Client: My target is a nuclear transport factor 2 family protein, and the site mixes aromatic and aliphatic side chains with histidines, arginines and a glycine-rich loop. How does a minibinder cover the greasy parts without leaving polar groups stranded?

The target sequence is: MTPTDTFSSDRLGDRLEIQHRVHQFCRAIDRLDLEMLREVYHADAHDDHGAYQGGVDGLIEWIAERHRSIGFSSHHVTNTFIEFVSDDSAFVETSFLAWQSVSPGTGAAVDGGGSQEAISSGRYADHFVRKDGRWAIQSRIAIPGSLLAMTERLAPAGTPERGSRTPDDPAERLRAQLGLS

The starting binder is: ESESFKKYRAKLLKALRENGKSELADNVHDFFINGDIHDADTYKKKYDKMNDEDQKLFRLVNVIKVYDEGWV

Structure prediction before any mutation:
Amino acid sequence: MTPTDTFSSDRLGDRLEIQHRVHQFCRAIDRLDLEMLREVYHADAHDDHGAYQGGVDGLIEWIAERHRSIGFSSHHVTNTFIEFVSDDSAFVETSFLAWQSVSPGTGAAVDGGGSQEAISSGRYADHFVRKDGRWAIQSRIAIPGSLLAMTERLAPAGTPERGSRTPDDPAERLRAQLGLS
Amino acid sequence: ESESFKKYRAKLLKALRENGKSELADNVHDFFINGDIHDADTYKKKYDKMNDEDQKLFRLVNVIKVYDEGWV
């Protein structure tokens, strides 16, 4: 039996870049960094999230609108499986868990007034393509798994603030101190 | 709203009314069909009047609605 994926040093850079791009998607969603989100995809890419199917511009608009009802978002890659089709083409399957605080209404989170913690699982089946020396998503199919409602969030005394999607987030303050934007 | 969520909501409203939760069913209707969930004062008044069990049930319905609009 011959392995379908021989882990070769010739592909370490490619694997690291693809994994970074997968993590970059998660960060972009969780921070609602729409410029970074666009950078995860090739300009002519197609995304199938079920409720949305289409190009990158529409995807970004759809995500921004959907996340008006999300007060907290944390995607966690659990596994990434990479099969190279050619030097510039790969199949990439990512398993993830996403923790989200879902709020009622539009435009703002309503903590303590109807927000619900939820965990979802799923997979991304991606075609990654290298164009001009850069790996990015050429197509994605999002495959939903399970959706579970969680009990209320507990924050024992002394727990630091959860963070935010604003410049006041501690990670964003550090990035600003380091000259990143 | 998707057609799948409309079907879920219809089944839910019927089940709530058949099981002694007609006031919660009315609130779910008002929130999602009449749009009261987008009026902060109206939403808060109605939500705060619910007992703990009804508040929990409503929050689960809202998660289902939001995820029906997309898993992302």
């Amino acid at each position: 039996m011959t392995p379908t994926d021989t882990f070769s040093s010739d592909r370490l850079g490619d694997r690291l870049e693809i994994q970074h791009r997968v993590h970059q998607f998660c960060r972009a969603i969780d921070r609602l960094d729409l410029e970074m989100l666009r950078e995860v995809y090739h300009a002519d890419a197609h995304d199938d999230h079920g409720a949305y199917q289409g190009g990158v511009d529409g995807l970004i608009e759809w995500i921004a609108e959907r996340h008006r009802s999300i007060g907290f978002s944390s995607h966690h890659v659990t596994n990434t499986f990479i099969e190279f089709v050619s030097d510039d083409s790969a199949f990439v399957e990512t398993s993830f868990l996403a923790w989200q605080s879902v709020s009622p209404g539009t435009g703002a989170a309503v903590d303590g007034g109807g927000s619900q913690e939820a965990i979802s699982s799923g997979r991304y089946a991606d075609h990654f393509v290298r164009k001009d020396g850069r790996w990015a998503i050429q197509s994605r199919i999002a495959i939903p798994g399970s959706l579970l409602a969680m009990t209320e969030r507990l924050a024992p005394a002394g727990t630091p603030e959860r963070g935010s999607r604003t410049p006041d987030d501690p990670a964003e303050r550090l990035r600003a101190q380091l000259g990143l934007s | 709203e998707s057609e799948s969520f409309k079907k879920y909501r219809a089944k839910l409203l019927k089940a709530l009314r058949e099981n002694g939760k007609s006031e919660l069913a009315d609130n779910v209707h008002d929130f999602f069909i009449n749009g009261d969930i987008h009026d902060a004062d109206t939403y808060k008044k109605k939500y705060d009047k619910m007992n703990d069990e009804d508040q929990k049930l409503f929050r689960l319905v809202n998660v289902i609605k939001v995820y029906d609009e997309g898993w992302v």

Consultant: The starting binder lays its third helix along the target's glycine-rich loop and its fourth across target V102, Q116 and L147, while its tail reaches toward target H49 and W62. All structures and outcomes here are computed, not measured, with each change judged by its predicted interface. Every trial is compared with the baseline, the best design so far.

Client: What does I37K/N62I/V72Y do to the binder?

Consultant: The modelled interface deteriorates sharply, leaving no reliable pose. In the baseline, I37 touches target P104 and G105, N62 hydrogen-bonds to the target S103 backbone, and terminal V72 nestles among target H49, W62, I63 and R66. Tyrosine may be too large there, but the replacements cannot be judged separately.

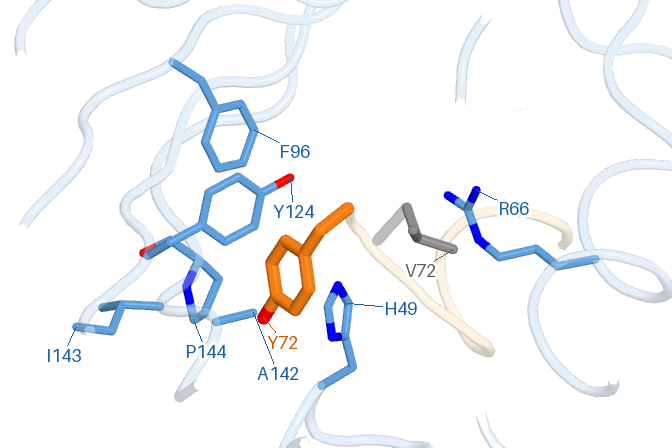
V72Y near target H49, R66, F96 and Y124, with the old side chain gray, the new one orange and target residues blue. Each close-up shows one of several predicted models, with close polar atoms joined by dashes; a bond that most other predictions lack is treated as absent in the text.

Client: And F58I/V63R/V66I, in the fourth helix?

Consultant: Again the modelled interface deteriorates greatly, and the binder's placement becomes uncertain. F58 only grazes the target, whereas V63 and V66 both cover target V102. A charged arginine on that largely nonpolar patch is a plausible culprit, though untested alone.

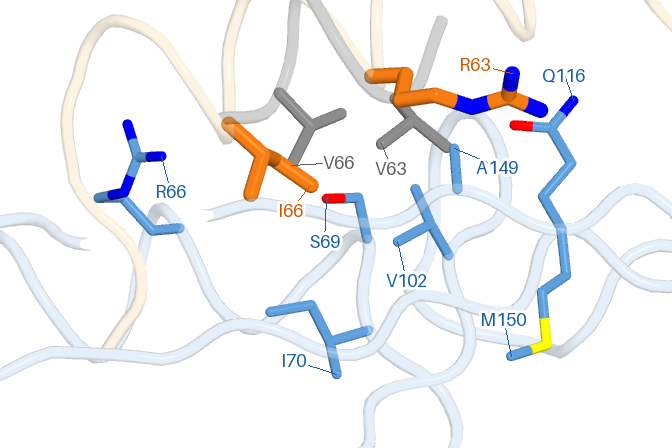
V63R and V66I near target S69, V102 and Q116.

Client: How about Y43N/V66L/Y67N?

Consultant: The modelled interface deteriorates, with no dependable pose. Y43 ordinarily rests on target P104 and bonds to the target G113 backbone; Y67 bonds to target Q100 and covers target L147. Asparagine offers neither tyrosine's reach nor its ring, and the leucine may also contribute.

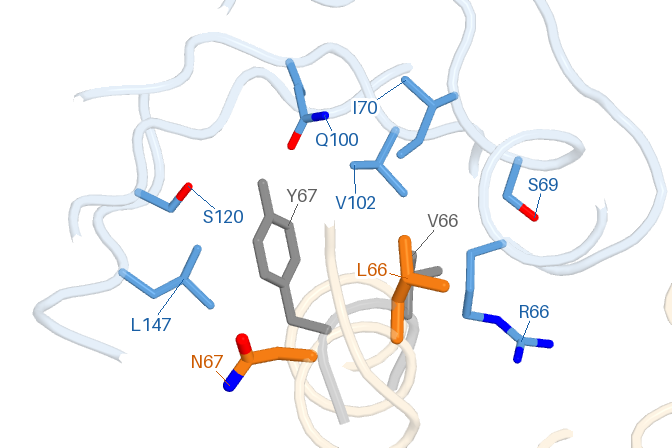
V66L and Y67N near target Q100, V102 and L147.

Client: What about R59F alone?

Consultant: The modelled interface deteriorates severely. R59 lies against target G114 and Q116, while the phenylalanine variant has no trustworthy placement. That polar edge probably suits a flexible, hydrogen-bonding side chain better than a rigid ring.

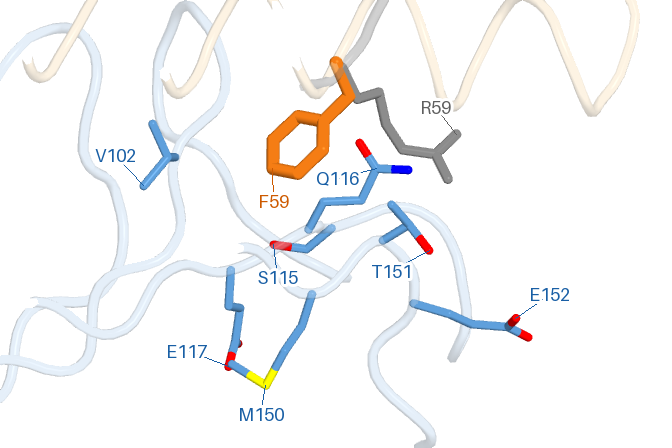
R59F near target S115, Q116 and E117.

Client: What happens with E23D/W71F/V72D?

Consultant: The modelled interface improves, and this becomes the baseline. W71 lay along target S120 and P144 through L147; the smaller F71 settles against target F96, A142, I143 and P144. D72 forms a salt bridge with target R66 and hydrogen bonds with target H67 and Q100, suggesting that a carboxylate suits this pocket. Position 23 makes no lasting contact either way. This trial cannot apportion the credit.

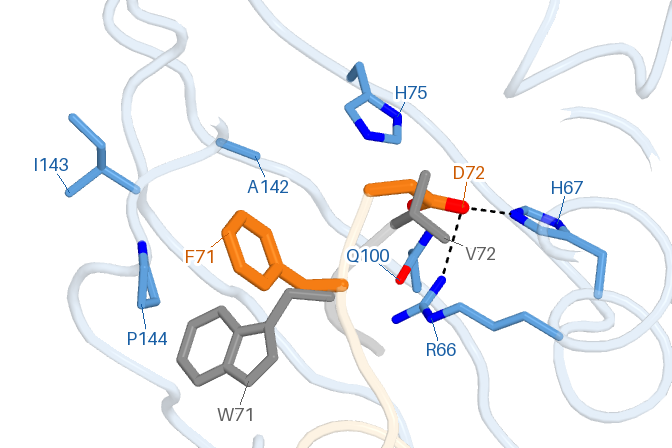
V72D and W71F near target R66, H67, Q100, I143 and P144.

Client: From there, N62F/E69Q/F71W?

Consultant: The modelled interface deteriorates. F62 gains contact with target V102, S103 and P104, and Q69 stays as peripheral as the glutamate. The tryptophan returns to its earlier surface, abandoning target F96, A142 and I143. That may be the cost, though it is not isolated.

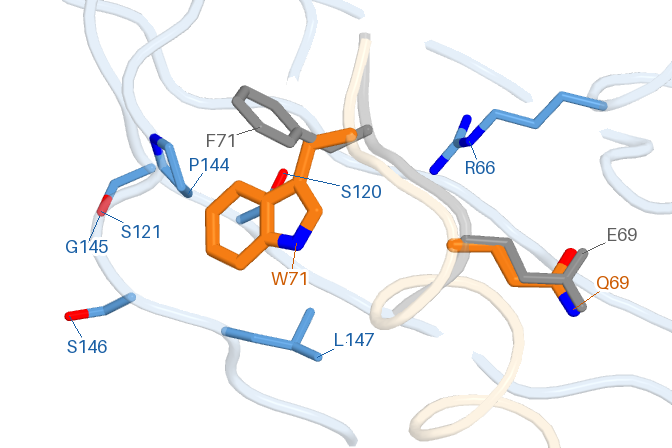
F71W and E69Q near target R66, S120, P144 and L147.

Client: And Y47L/K56R/R59K?

Consultant: Here too the modelled interface deteriorates. L47 scarcely reaches target G114, which the tyrosine covered. K59 trades arginine's hydrogen bond to target Q116 for one to the target G113 backbone, and position 56 stays out of contact. Either the lost ring or the changed bond could matter.

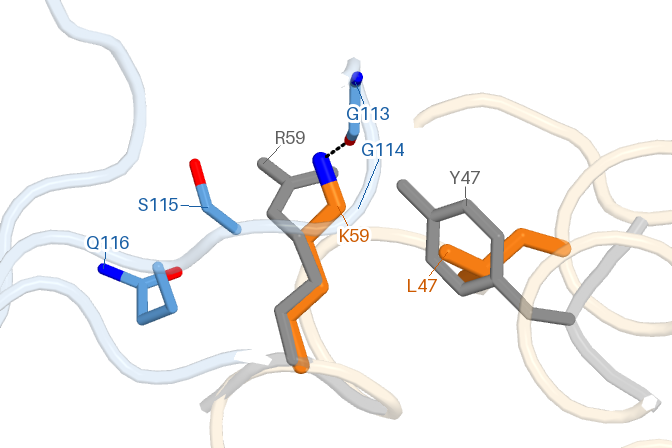
R59K and Y47L near target G113, G114 and Q116.

Client: What does A40R do?

Consultant: The modelled interface deteriorates. Arginine touches target G105 just as alanine did, but the bonds from Y43 to target G114 and from R59 to target Q116 disappear. A long side chain may unsettle the helix's fit against the loop.

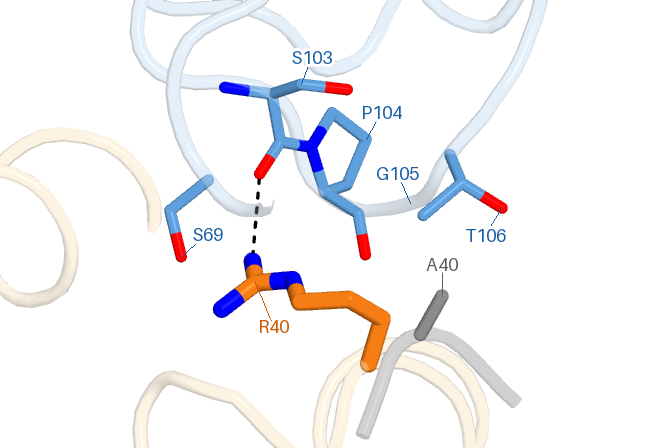
A40R near target P104, G105 and T106.

Client: How does I37L/A40V/G70Y fare?

Consultant: The modelled interface deteriorates heavily, and no pose can be trusted. I37 is marginal, A40 sits against target G105, and G70 makes a backbone hydrogen bond to target R66. Glycine can adopt turns that tyrosine disfavors, so the tail may be misdirected, although valine could also crowd the loop.

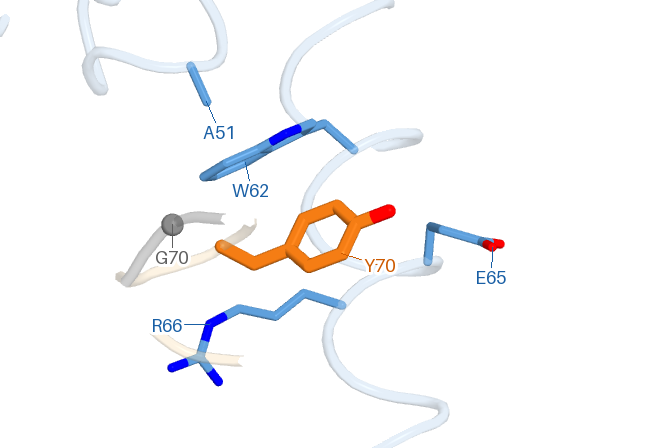
G70Y near target W62, E65 and R66.

Client: And N62K?

Consultant: The modelled interface improves greatly, making this the baseline. N62 was by now only brushing the target. Lysine lies across target V102 and hydrogen-bonds to target S69 and the backbone of target S103 and P104. Its long stem and terminal amine seem well matched to a nonpolar surface ending in oxygen acceptors. Elsewhere, D36 gains a salt bridge with target R68, while D72 loses its bridge with target R66 and now bonds to target H49, H75 and Y124.

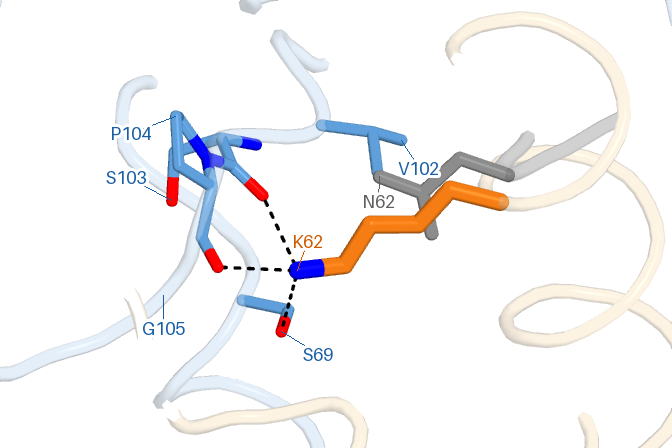
N62K near target S69, V102, S103 and P104.

Client: What comes of H38Q/R59I/D72H?

Consultant: The modelled interface deteriorates drastically, with no credible pose. All three positions supply hydrogen bonds in the baseline: H38 to target E65 and S69, R59 to target Q116, and D72 within the pocket. Isoleucine's side chain cannot make such bonds, and histidine removes the aspartate's charge, but the blame cannot be divided.

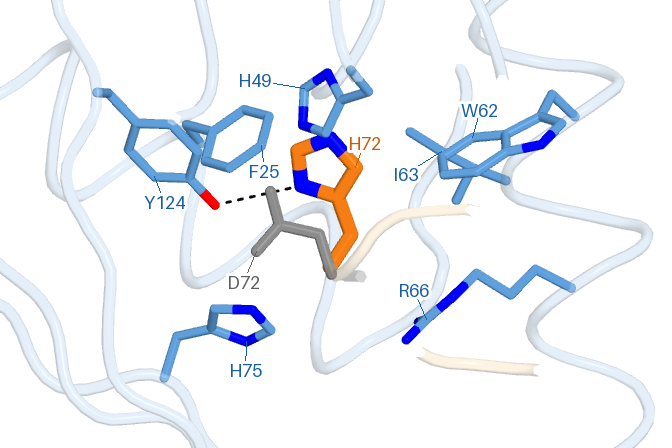
D72H near target F25, H49, H75 and Y124.

Client: What about T42I, in the third helix?

Consultant: The modelled interface deteriorates markedly. Neither side chain consistently touches the target, so direct contacts do not explain it. D36 loses target R68, A40 leaves target P104, and Y43 loses its bond to target G114, perhaps because the helix shifts.

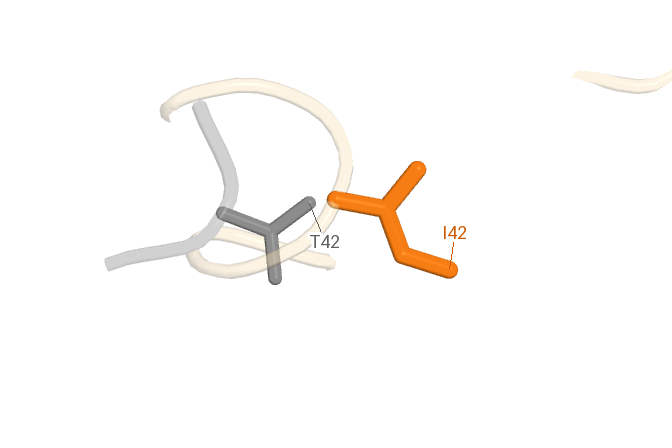
T42I, with no target residue close enough to be drawn.

Client: And E69M?

Consultant: The modelled interface is essentially unchanged, so the baseline keeps glutamate. Both side chains merely skim target A51 and W62, which may be why the charge matters little.

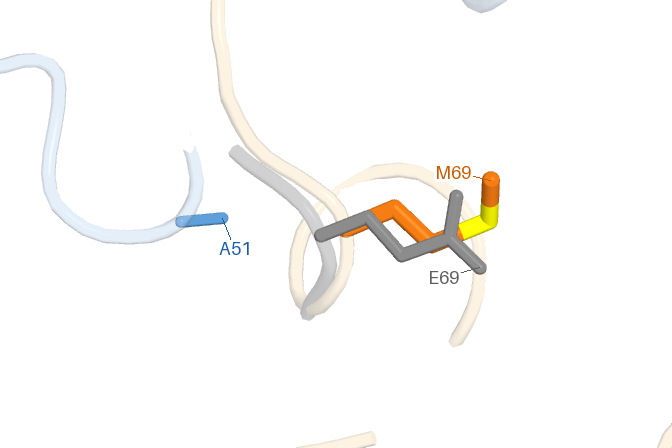
E69M near target A51.

Client: Suppose it comes as H29Y/D54E/E69M?

Consultant: Then the modelled interface deteriorates substantially. Positions 29 and 54 have no persistent target contact before or after, yet D36 loses its salt bridge and H38 its backbone bond to target T106. Since E69M alone is neutral, the other replacements or the combination probably act indirectly.

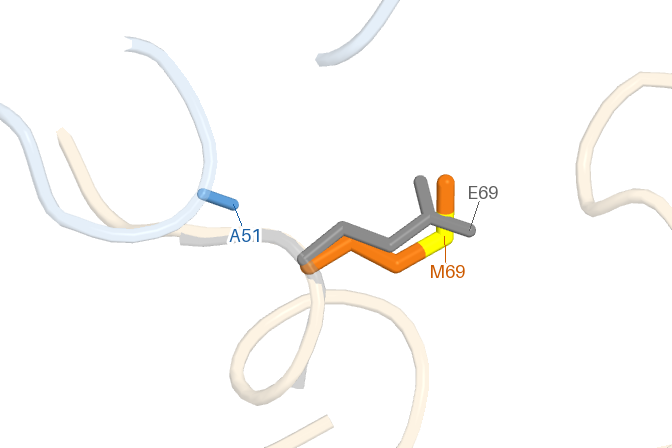
E69M near target A51.

Client: And as E1M/I33M/E69M?

Consultant: The modelled interface deteriorates by a wide margin. Positions 1 and 33 also stay clear of the target, but D36 loses target R68 and Y43 loses target G114. Altered packing within the binder is possible; the contacts do not establish the cause.

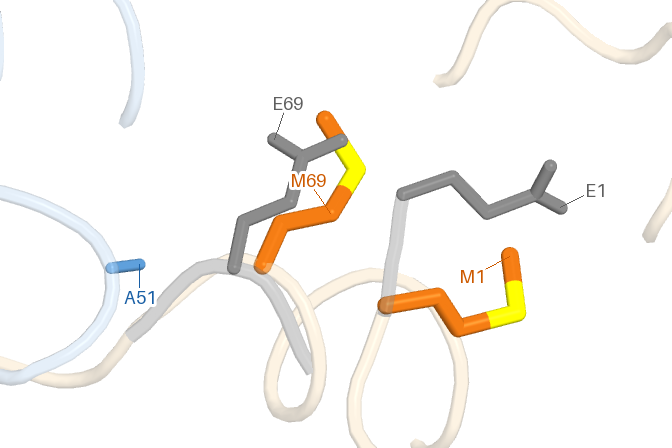
E69M and E1M, with target A51.

Client: What does D39S do?

Consultant: The modelled interface deteriorates strongly. Aspartate only grazes target P104 and T106, and serine only target G105. However, neighboring D36, H38 and A40 all lose contacts. Sitting just before the third helix, the aspartate may cap it and hold this segment in shape.

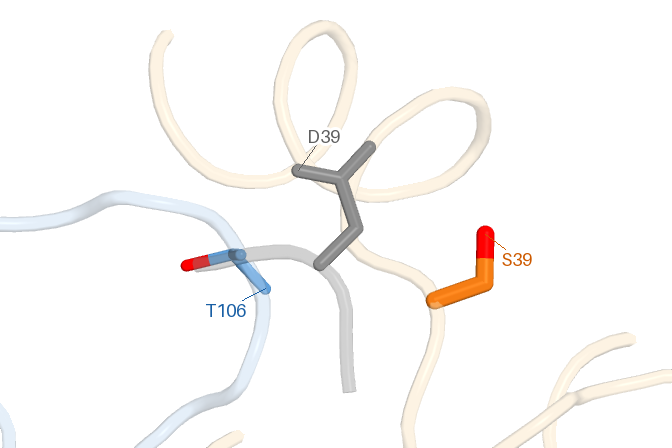
D39S near target T106.

Client: How about Y43K?

Consultant: The modelled interface deteriorates steeply. Tyrosine spans target P104 and G114, bonding to the latter's backbone, while lysine finds no stable contact. D72 regains its salt bridge with target R66, which does not compensate. The broad ring appears to help seat the binder on this loop.

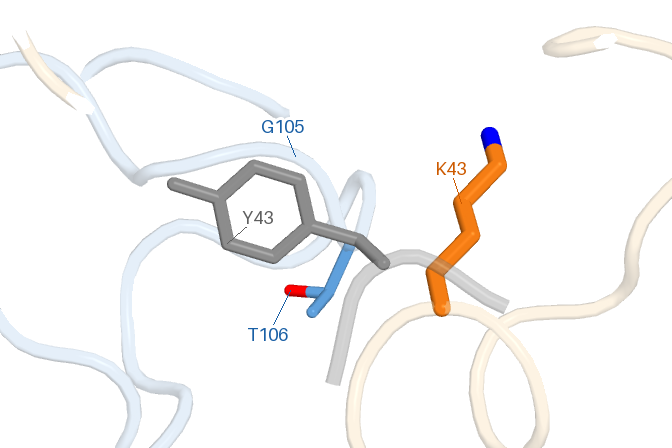
Y43K near target G105 and T106, with the old binder laid onto the new pose.

Client: And D72V?

Consultant: The modelled interface deteriorates a great deal. Valine keeps the backbone bonds to target R66, H67 and Q100 and touches target I29, H49, W62 and I63, but it cannot reproduce aspartate's side-chain bonds to target H49, H75 and Y124. This lone reversal supports a real role for aspartate in the earlier combined gain.

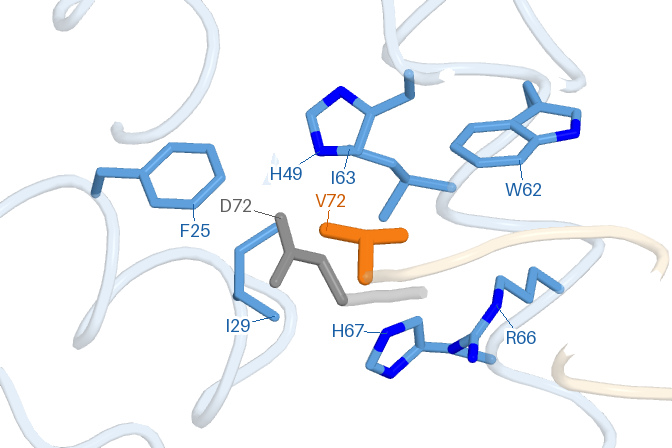
D72V near target F25, I29, H49, W62 and I63.

Client: Which design comes out best overall?

Consultant: The one carrying E23D/N62K/W71F/V72D. Its modelled interface is much improved over the start and is predicted with confidence, though actual binding is unknown.

Its sequence is: ESESFKKYRAKLLKALRENGKSDLADNVHDFFINGDIHDADTYKKKYDKMNDEDQKLFRLVKVIKVYDEGFD

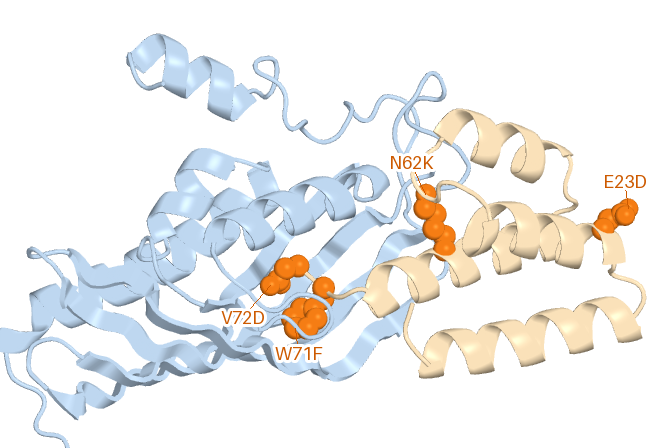
The whole final complex, with the target pale blue, the binder pale orange and side chains that differ from the start as orange spheres.

Client: So what does this target want from a binder?

Consultant: The predictions favor aspartate at binder position 72, meeting the pocket's histidines and tyrosine, and lysine at 62, reaching the oxygens around target S103. They also favor tyrosine at 43 and arginine at 59 along the glycine-rich loop and target Q116, with a small alanine at 40. Evidence from combined replacements, and so weaker, points to phenylalanine at 71, glycine at 70, valines at 63 and 66 over target V102, tyrosines at 47 and 67, and histidine at 38. D36 pairs with target R68, but is never replaced.

The predictions disfavor nonpolar side chains at 59 and 72, added bulk at 40, and losing the ring at 43. Position 69 tolerates methionine, but little contact does not make a position free: D39 and T42 are best kept, apparently to support the residues that meet the target.